Interviewer: What surface does the binder cover?

Designer: The target is a toxin from Pseudomonadota. The binder, a nanobody, covers several strands, a neighbouring loop rich in phenylalanine and proline, and the edges of nearby helices. Structures and binding effects alike are presumably reasonable guesses from a structure prediction model, and none is measured.

Interviewer: Here are the sequences, each numbered sequentially rather than by an antibody scheme.

Target: MPYTLSKKAEQDLISIFVDGAQQFGEMQARKYHSELKMVFELLAENPLANRERVEFFPPIRIHPHKAHLLVYAADVSQGVYFVRILHQREDWRNTTFLGS

Starting binder: QVQLQESGGGLVQAGGSLRLSCAASGSISSFDQVGWYRQAPGKEREFVATINSEGRLFYADSVKGRFTISRDNAKNTVYLQMNSLKPEDTAVYYCAVALSSDIYYRSDHLYWGQGTQVTVSS

In silico complex, binder last:
């Protein structure tokens, strides 16, 4: 089953690479980028591995990998769709998911 | 300020079809997520279907293959085509929209319609 990235997830991936290259050098950033792509493929092969969080709109799944959270939706017929790739220490509930 | 109005609910026999509509006061092309939830008596509101601005469809397992969500940005309307209806589909159906492209925790930062009753008799 292939995977797809949302436009925001693509931007997240680019930002991770750019920041990684600036902080650790281009070789390390390329290595981490390849690692992330391998994790995307592993999740696409086992889309139900993480529990579904039905408290979100739409329901999503979250997979931690090193410093990041891979936020995705999984559907047997449509495959895995990565919505965001967030930094673990980022307070994503305050910026995106908190409400009244 | 966004206002949503659902229509198309009613009483239908099991196996029948209904088409729900949700008209929005603002342009739905500005919304990243548009979709439907439902709430049966004595149960919590549950996810039914959503379509995002990239055209990605999300369906609850209980409705896959029977329900189809679509949006018509020119008419500023979201549709839910419900086929092969079952008594367990009986609920108030709510239209929901989100203004940003991010994921929302529960119904936080969502705009909801007032709901339309769907009753499926056996």
């Amino acid at each position: 089953m292939p995977y797809t990235l949302s436009k925001k997830a693509e931007q997240d991936l680019i930002s991770i690479f750019v920041d990684g290259a600036q902080q650790f050098g281009e070789m390390q950033a390329r290595k981490y980028h390849s690692e992330l792509k391998m994790v995307f493929e592993l999740l696409a092969e086992n889309p139900l591995a993480n529990r579904e969080r039905v408290e979100f709109f739409p329901p999503i799944r979250i997979h931690p990998h090193k410093a990041h959270l891979l936020v995705y939706a999984a559907d047997v017929s449509q495959g895995v769709y990565f919505v965001r790739i967030l930094h673990q220490r980022e307070d994503w509930r305050n910026t995106t998911f908190l409400g009244s | 300020q966004v206002q949503l109005q659902e229509s198309g609910g009613g009483l239908v026999q099991a196996g029948g079809s209904l088409r729900l509509s949700c008209a929005a006061s603002g342009s739905i092309s500005s919304f990243d997520q548009v979709g439907w939830y439902r709430q049966a008596p004595g149960k919590e509101r549950e996810f039914v279907a959503t379509i995002n601005s990239e055209g990605r469809l999300f369906y609850a397992d209980s409705v896959k293959g029977r329900f189809t969500i679509s949006r018509d940005n020119a008419k500023n309307t979201v549709y839910l085509q419900m086929n092969s209806l079952k008594p367990e589909d009986t609920a108030v159906y709510y239209c929901a929209v989100a203004l940003s492209s991010d994921i929302y925790y529960r119904s936080d930062h969502l705009y909801w319609g007032q709901g339309t009753q769907v009753t499926v008799s056996s």

What does E54R in CDR2 do?

Designer: Predicted binding is reduced. Binder E54 lies against target S6 and K7, hydrogen bonding to the K7 backbone and to Y81. With arginine, no reliable complex emerges. A long, positive side chain probably cannot replace this hydrogen bond acceptor beside a lysine.

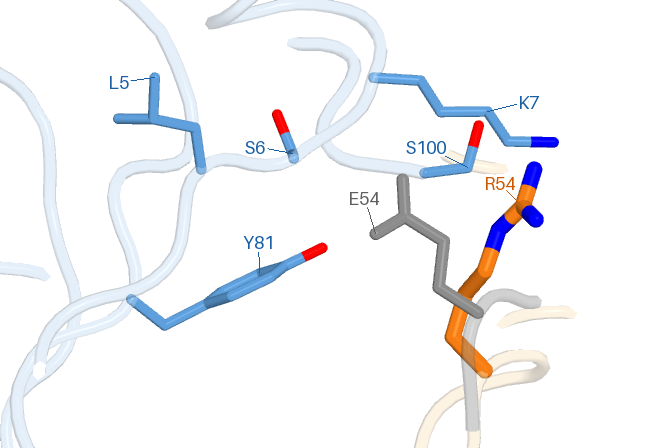
E54R near target S6, K7 and Y81, with the old side chain gray, the new one orange and target residues blue. In every panel, a dashed line is a polar contact in that particular model; only those that persist from model to model count as bonds in the text.

Interviewer: And H109Y in CDR3?

Designer: Predicted binding is essentially unchanged. The histidine only grazes target T96, and tyrosine finds no lasting partner. The binder repositions, gaining contacts with target K8 and V83 but losing F97. The starting sequence remains the working design.

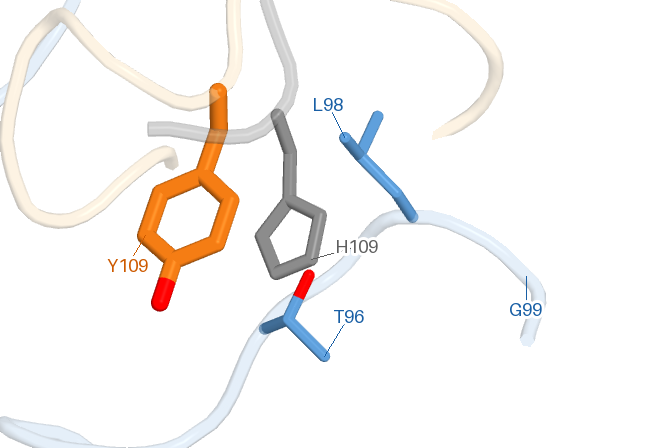
H109Y near target T96, L98 and G99.

Interviewer: What about D102G, also in CDR3?

Designer: The modelled interaction gets stronger, and this becomes the working design. The aspartate's salt bridge to target R84 disappears, and glycine merely brushes target F57, P58 and T96. The binder resettles, so backbone freedom may be worth more here than the charge pair.

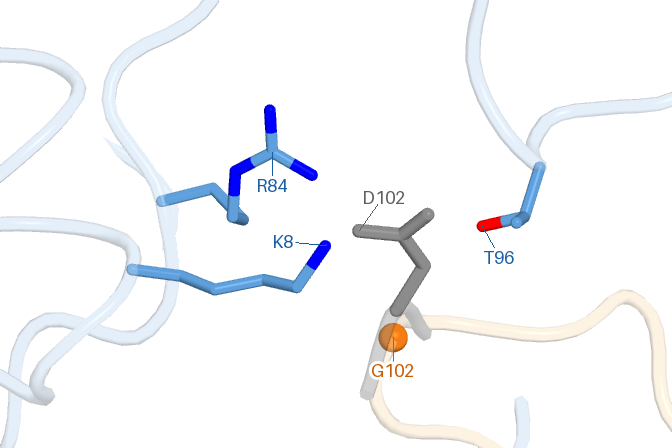
D102G near target K8, R84 and T96.

Interviewer: How does the neighbouring I103G fare?

Designer: It is predicted to strengthen binding, and it carries forward. In the working design, the isoleucine covers target F56, I60, V71, V83 and F97. Glycine gives up nearly all of that, but the binder moves and its Y104 gains F56 and I60. Removing one side chain apparently lets a larger neighbour occupy this hydrophobic patch.

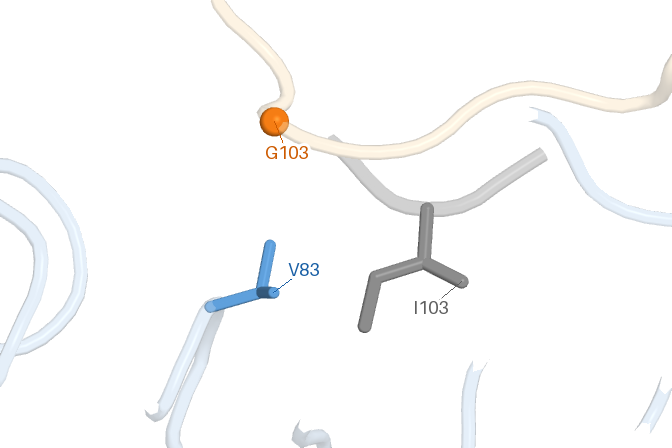
I103G near target V83, with the old binder laid onto the new pose.

Interviewer: What happens with F58R, Y104R and Y105H together?

Designer: The modelled interface deteriorates sharply, leaving no trustworthy pose. Before, binder F58 rests on target P58, A73 and Y81. Binder Y104 fills the hydrophobic patch and hydrogen bonds to the target W92 backbone, while binder Y105 pairs its backbone with target F57. Arginines probably suit these nonpolar surfaces poorly, though no single mutation can be blamed.

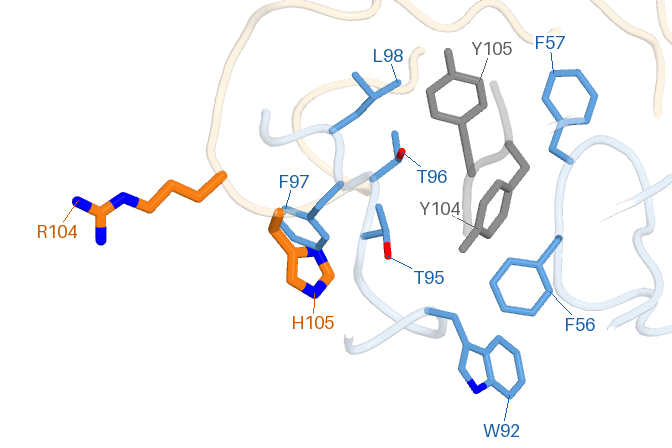
Y104R and Y105H near target F56, F57, W92 and T96, with the variant laid onto the earlier pose.

Interviewer: And L99F with L110E, in CDR3?

Designer: Predicted binding is greatly reduced, with no dependable placement for the binder. Its L99 hardly reaches target L98, whereas its L110 sits against target F57. A carboxylate beside that ring is a plausible cause, but the bulk added at 99 could also interfere.

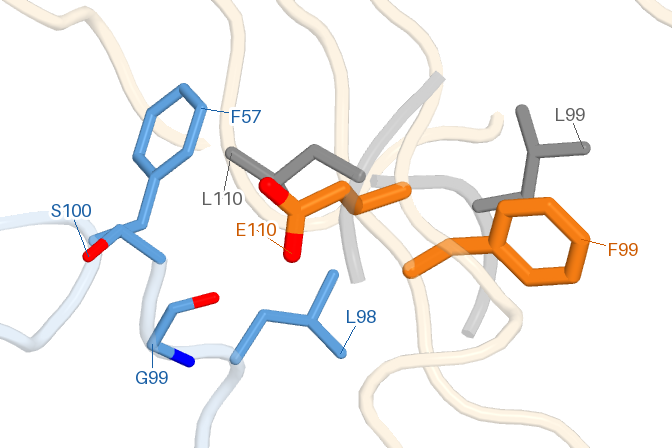
L110E and L99F near target F57 and L98.

Interviewer: What about R56G in CDR2 with Y104V?

Designer: The modelled interaction gets much weaker. Glycine loses the arginine's contacts with target Q78 and Y81. Valine keeps target F56, I60 and V83 and adds a backbone bond to L98, but loses V71, R84, T95 and the W92 bond. Either loss of side chain could be responsible.

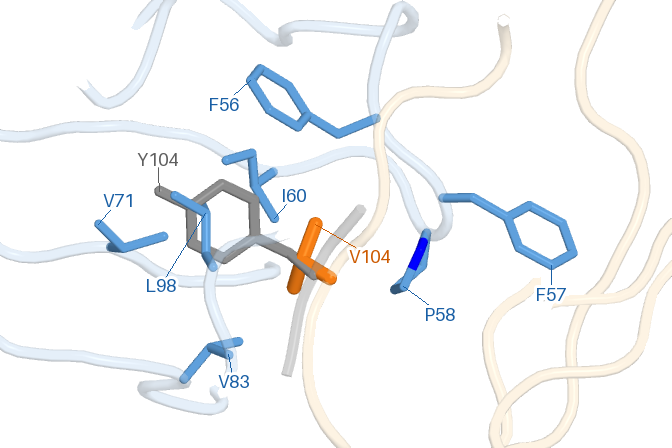
Y104V near target F56, I60, V71, V83 and L98.

Interviewer: How do L57T and F58P affect CDR2?

Designer: They are predicted to weaken binding substantially. Binder L57 loses its backbone hydrogen bond to target Q78, and position 58 lets go of target P58, A73 and Y81. Proline removes the aromatic ring and restricts the backbone, which might disturb both positions.

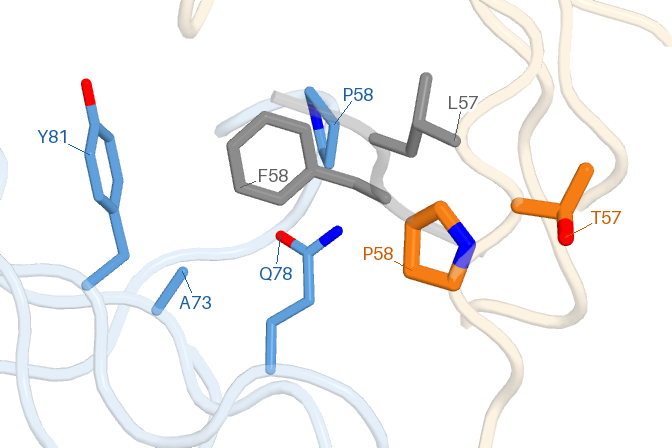
F58P and L57T near target P58, A73, Q78 and Y81.

Interviewer: And Q33F in CDR1?

Designer: Predicted binding is reduced. Both side chains lie against target F57 and P58, so the ring finds no new partner. Binder R106 loses a hydrogen bond to target N94, but the contacts offer no clear explanation.

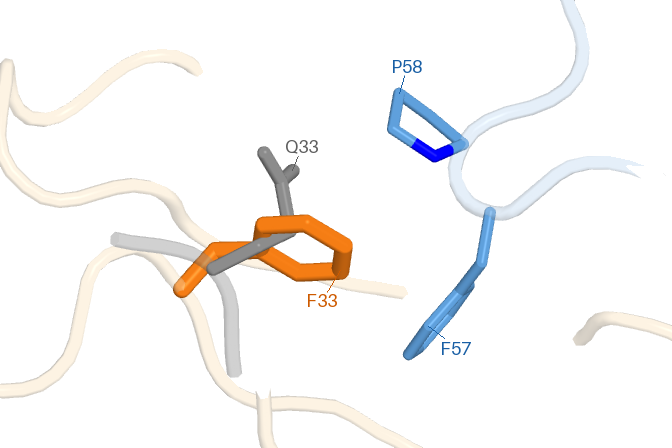
Q33F near target F57 and P58.

Interviewer: What comes of R56H with S100G in CDR3?

Designer: The modelled interface improves, and both join the working design. Histidine stays against target Y81 while releasing Q78. The serine only skims target T96, and glycine has no stable contact, but binder G102 gains a backbone hydrogen bond to target R84. A more flexible loop may allow that bond, though the credit belongs to the pair.

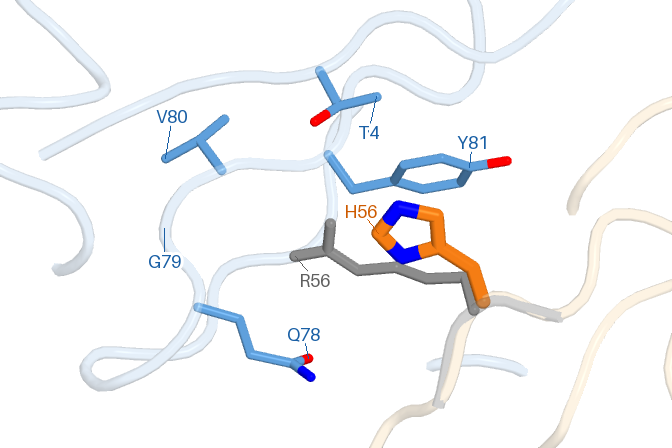
R56H near target Q78 and Y81.

Interviewer: What about V34I in CDR1, with S101R and H109N in CDR3?

Designer: Predicted binding is improved, so all three carry forward. Their own contacts stay faint: 34 with target F57, 101 with target K8 and now R84, and 109 with target T96. Meanwhile binder F47 gains target P58, and binder A98 gains target F57. The benefit may be a closer fit around that loop, with no mutation singled out.

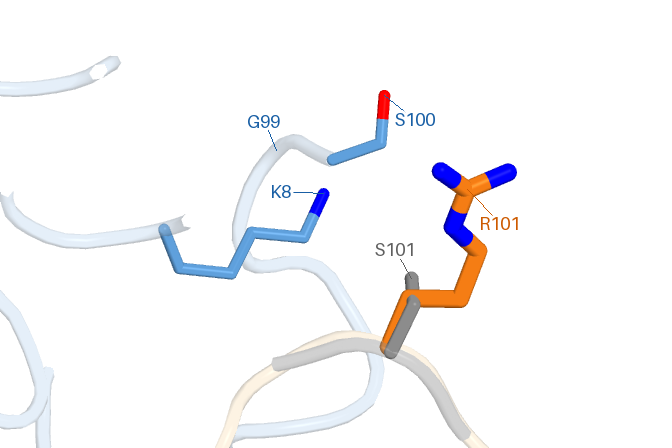
S101R near target K8, G99 and S100.

Interviewer: And A96F with Y104N, both in CDR3?

Designer: The modelled interface deteriorates badly. Position 96 is barely in reach of target F57 either way, but asparagine abandons the hydrophobic patch, keeping just a trace of contact with target T95. The binder shifts, and its F47 and T50 lose target F57. Losing the tyrosine is the likelier cause, though crowding at 96 may contribute.

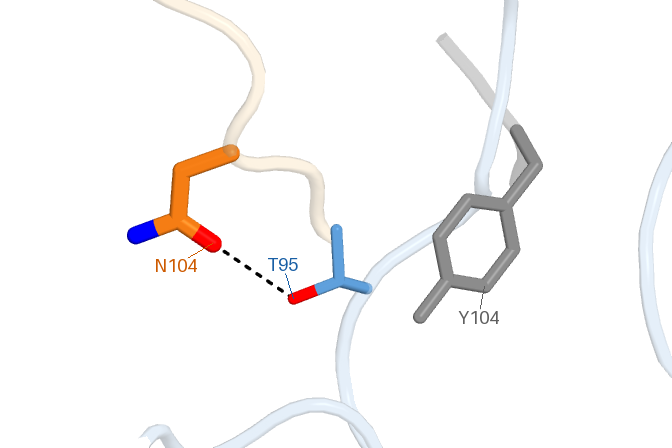
Y104N near target T95, with the old binder laid onto the new pose.

Interviewer: What does A96G do alone?

Designer: It is predicted to weaken binding. Glycine, like alanine, only brushes target F57, yet binder A98 loses its contact with that ring. The methyl group may help support the base of CDR3.

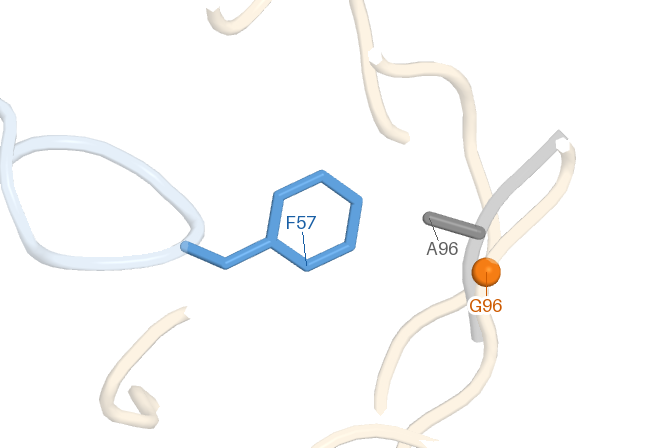
A96G near target F57.

Interviewer: How about E54D, H56R and G103P?

Designer: Predicted binding drops steeply. Aspartate keeps the bonds to target K7 and Y81 but loses S6, arginine regains target Q78, and proline meets target R84 and L86. However, binder G102 loses its R84 bond and binder Y104 loses target V83. Proline may stiffen a turn that needs freedom, although its effect is not isolated.

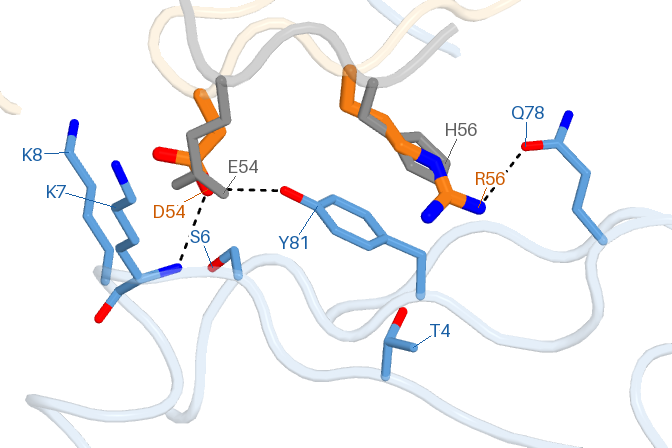
E54D and H56R near target S6, K7, Q78 and Y81.

Interviewer: And R106P in CDR3?

Designer: The modelled interaction is about the same, and the working design stays. Proline keeps the arginine's contact with target F56 and adds T95. This position seems to need neither a charge nor a flexible backbone.

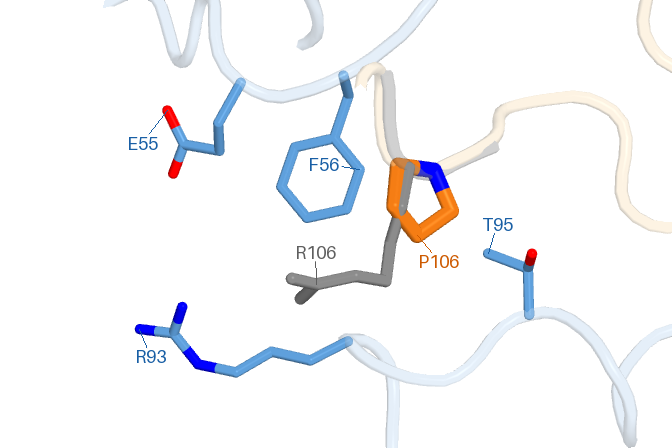
R106P near target F56 and T95.

Interviewer: What about F58L with R101G?

Designer: The modelled interaction gets weaker. Leucine only skims target P58 and A73 and loses Y81, while binder F47 and T50 also lose target P58. Glycine replaces the arginine's faint contacts with a backbone bond to target K8. The result suggests that hydrophobicity alone cannot replace the ring at 58, though R101G may share the cost.

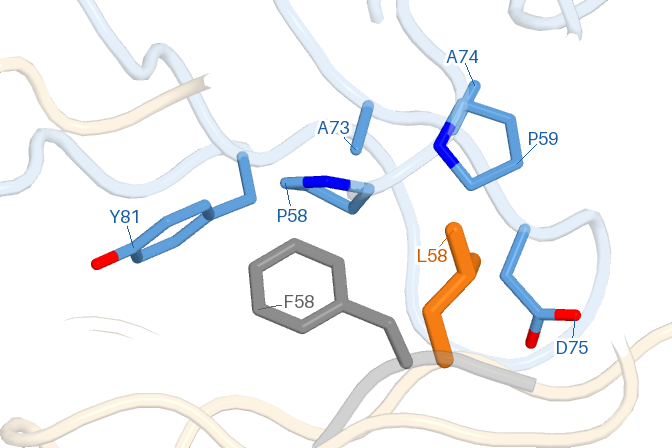
F58L near target P58, A73 and Y81.

Interviewer: What happens with H56R, G102D and G103I?

Designer: Predicted binding is much reduced. These restore the starting residues: arginine bonds to the backbone of target Q78 and G79, aspartate trades a backbone bond to target R84 for a salt bridge, and isoleucine meets target V83. The contacts look attractive and don't explain the drop, but it agrees with the earlier gains from glycine.

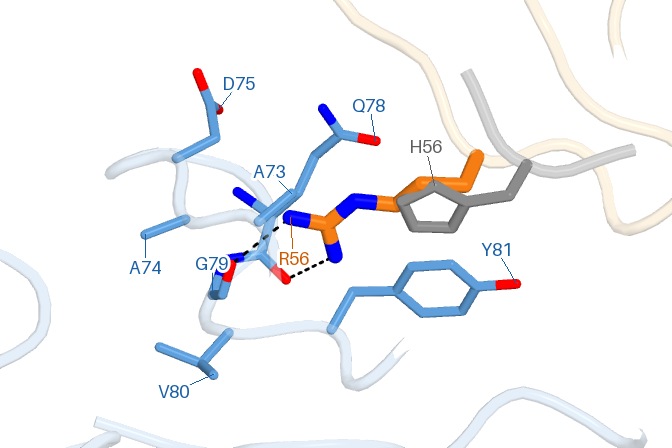
H56R near target Q78, G79 and Y81.

Interviewer: And N109Q?

Designer: Predicted binding holds level, so it is not adopted. Asparagine just reaches target T96, while the longer glutamine hydrogen bonds to target T95. Binder R101 and R106 also gain bonds, but losses at target E55, F57 and V83 may offset them.

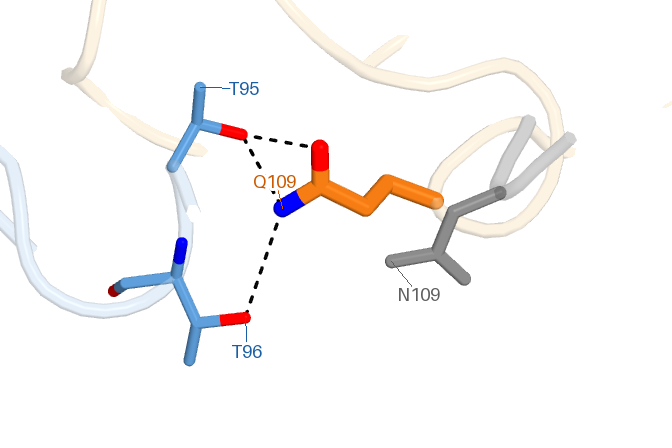
N109Q near target T95 and T96.

Interviewer: What does Y104Q do?

Designer: The modelled interface deteriorates severely. Glutamine retains only a faint contact with target L98, losing the rest of the hydrophobic patch and the W92 bond. This mutation isolates the tyrosine, and suggests that a flexible amide cannot replace a broad ring with a polar tip.

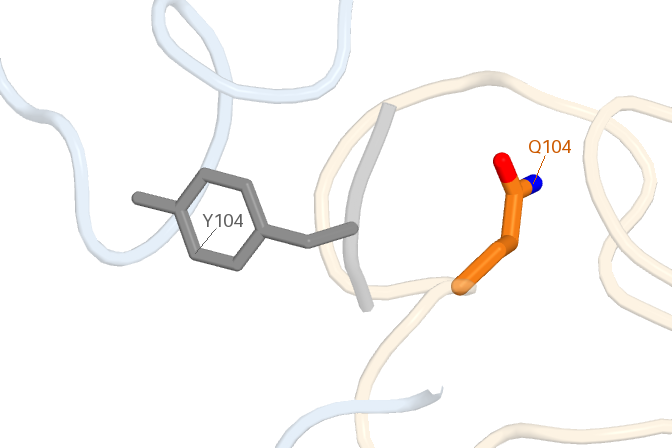
Y104Q, with the old binder laid onto the new pose and no target residue close enough to be drawn.

Interviewer: Which design comes out best overall?

Designer: The one carrying V34I, R56H, S100G, S101R, D102G, I103G and H109N. Its predicted binding is far better than at the start, and its interface is modelled with confidence.

Its sequence is: QVQLQESGGGLVQAGGSLRLSCAASGSISSFDQIGWYRQAPGKEREFVATINSEGHLFYADSVKGRFTISRDNAKNTVYLQMNSLKPEDTAVYYCAVALGRGGYYRSDNLYWGQGTQVTVSS

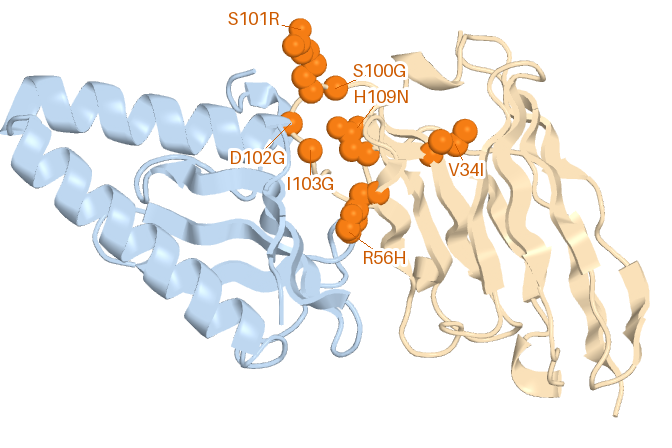
The final complex, with the target pale blue, the binder pale orange and the side chains that differ from the start as orange spheres.

Interviewer: So what does this target want from a binder?

Designer: The predictions favor tyrosine at binder 104, spread over target F56, I60, V71 and V83 and bonded to the W92 backbone. Glycines at binder 102 and 103 seem to make room for it. Binder Y105 and S107 hold the target loop through backbone bonds, while binder Q33, Y37, F47, T50, A98 and L110 surround target F57 with uncharged side chains.

In CDR2, they favor phenylalanine at 58 against target P58, A73 and Y81, an acceptor such as glutamate at 54 beside target K7, and, in the combinations tried, histidine at 56. Binder 106 and 109 appear tolerant. They disfavor smaller or charged replacements for the rings at 58 and 104, arginine at 54, phenylalanine at 33, glycine at 96 and probably an acid at 110. An extra salt bridge or hydrogen bond does not by itself improve predicted binding.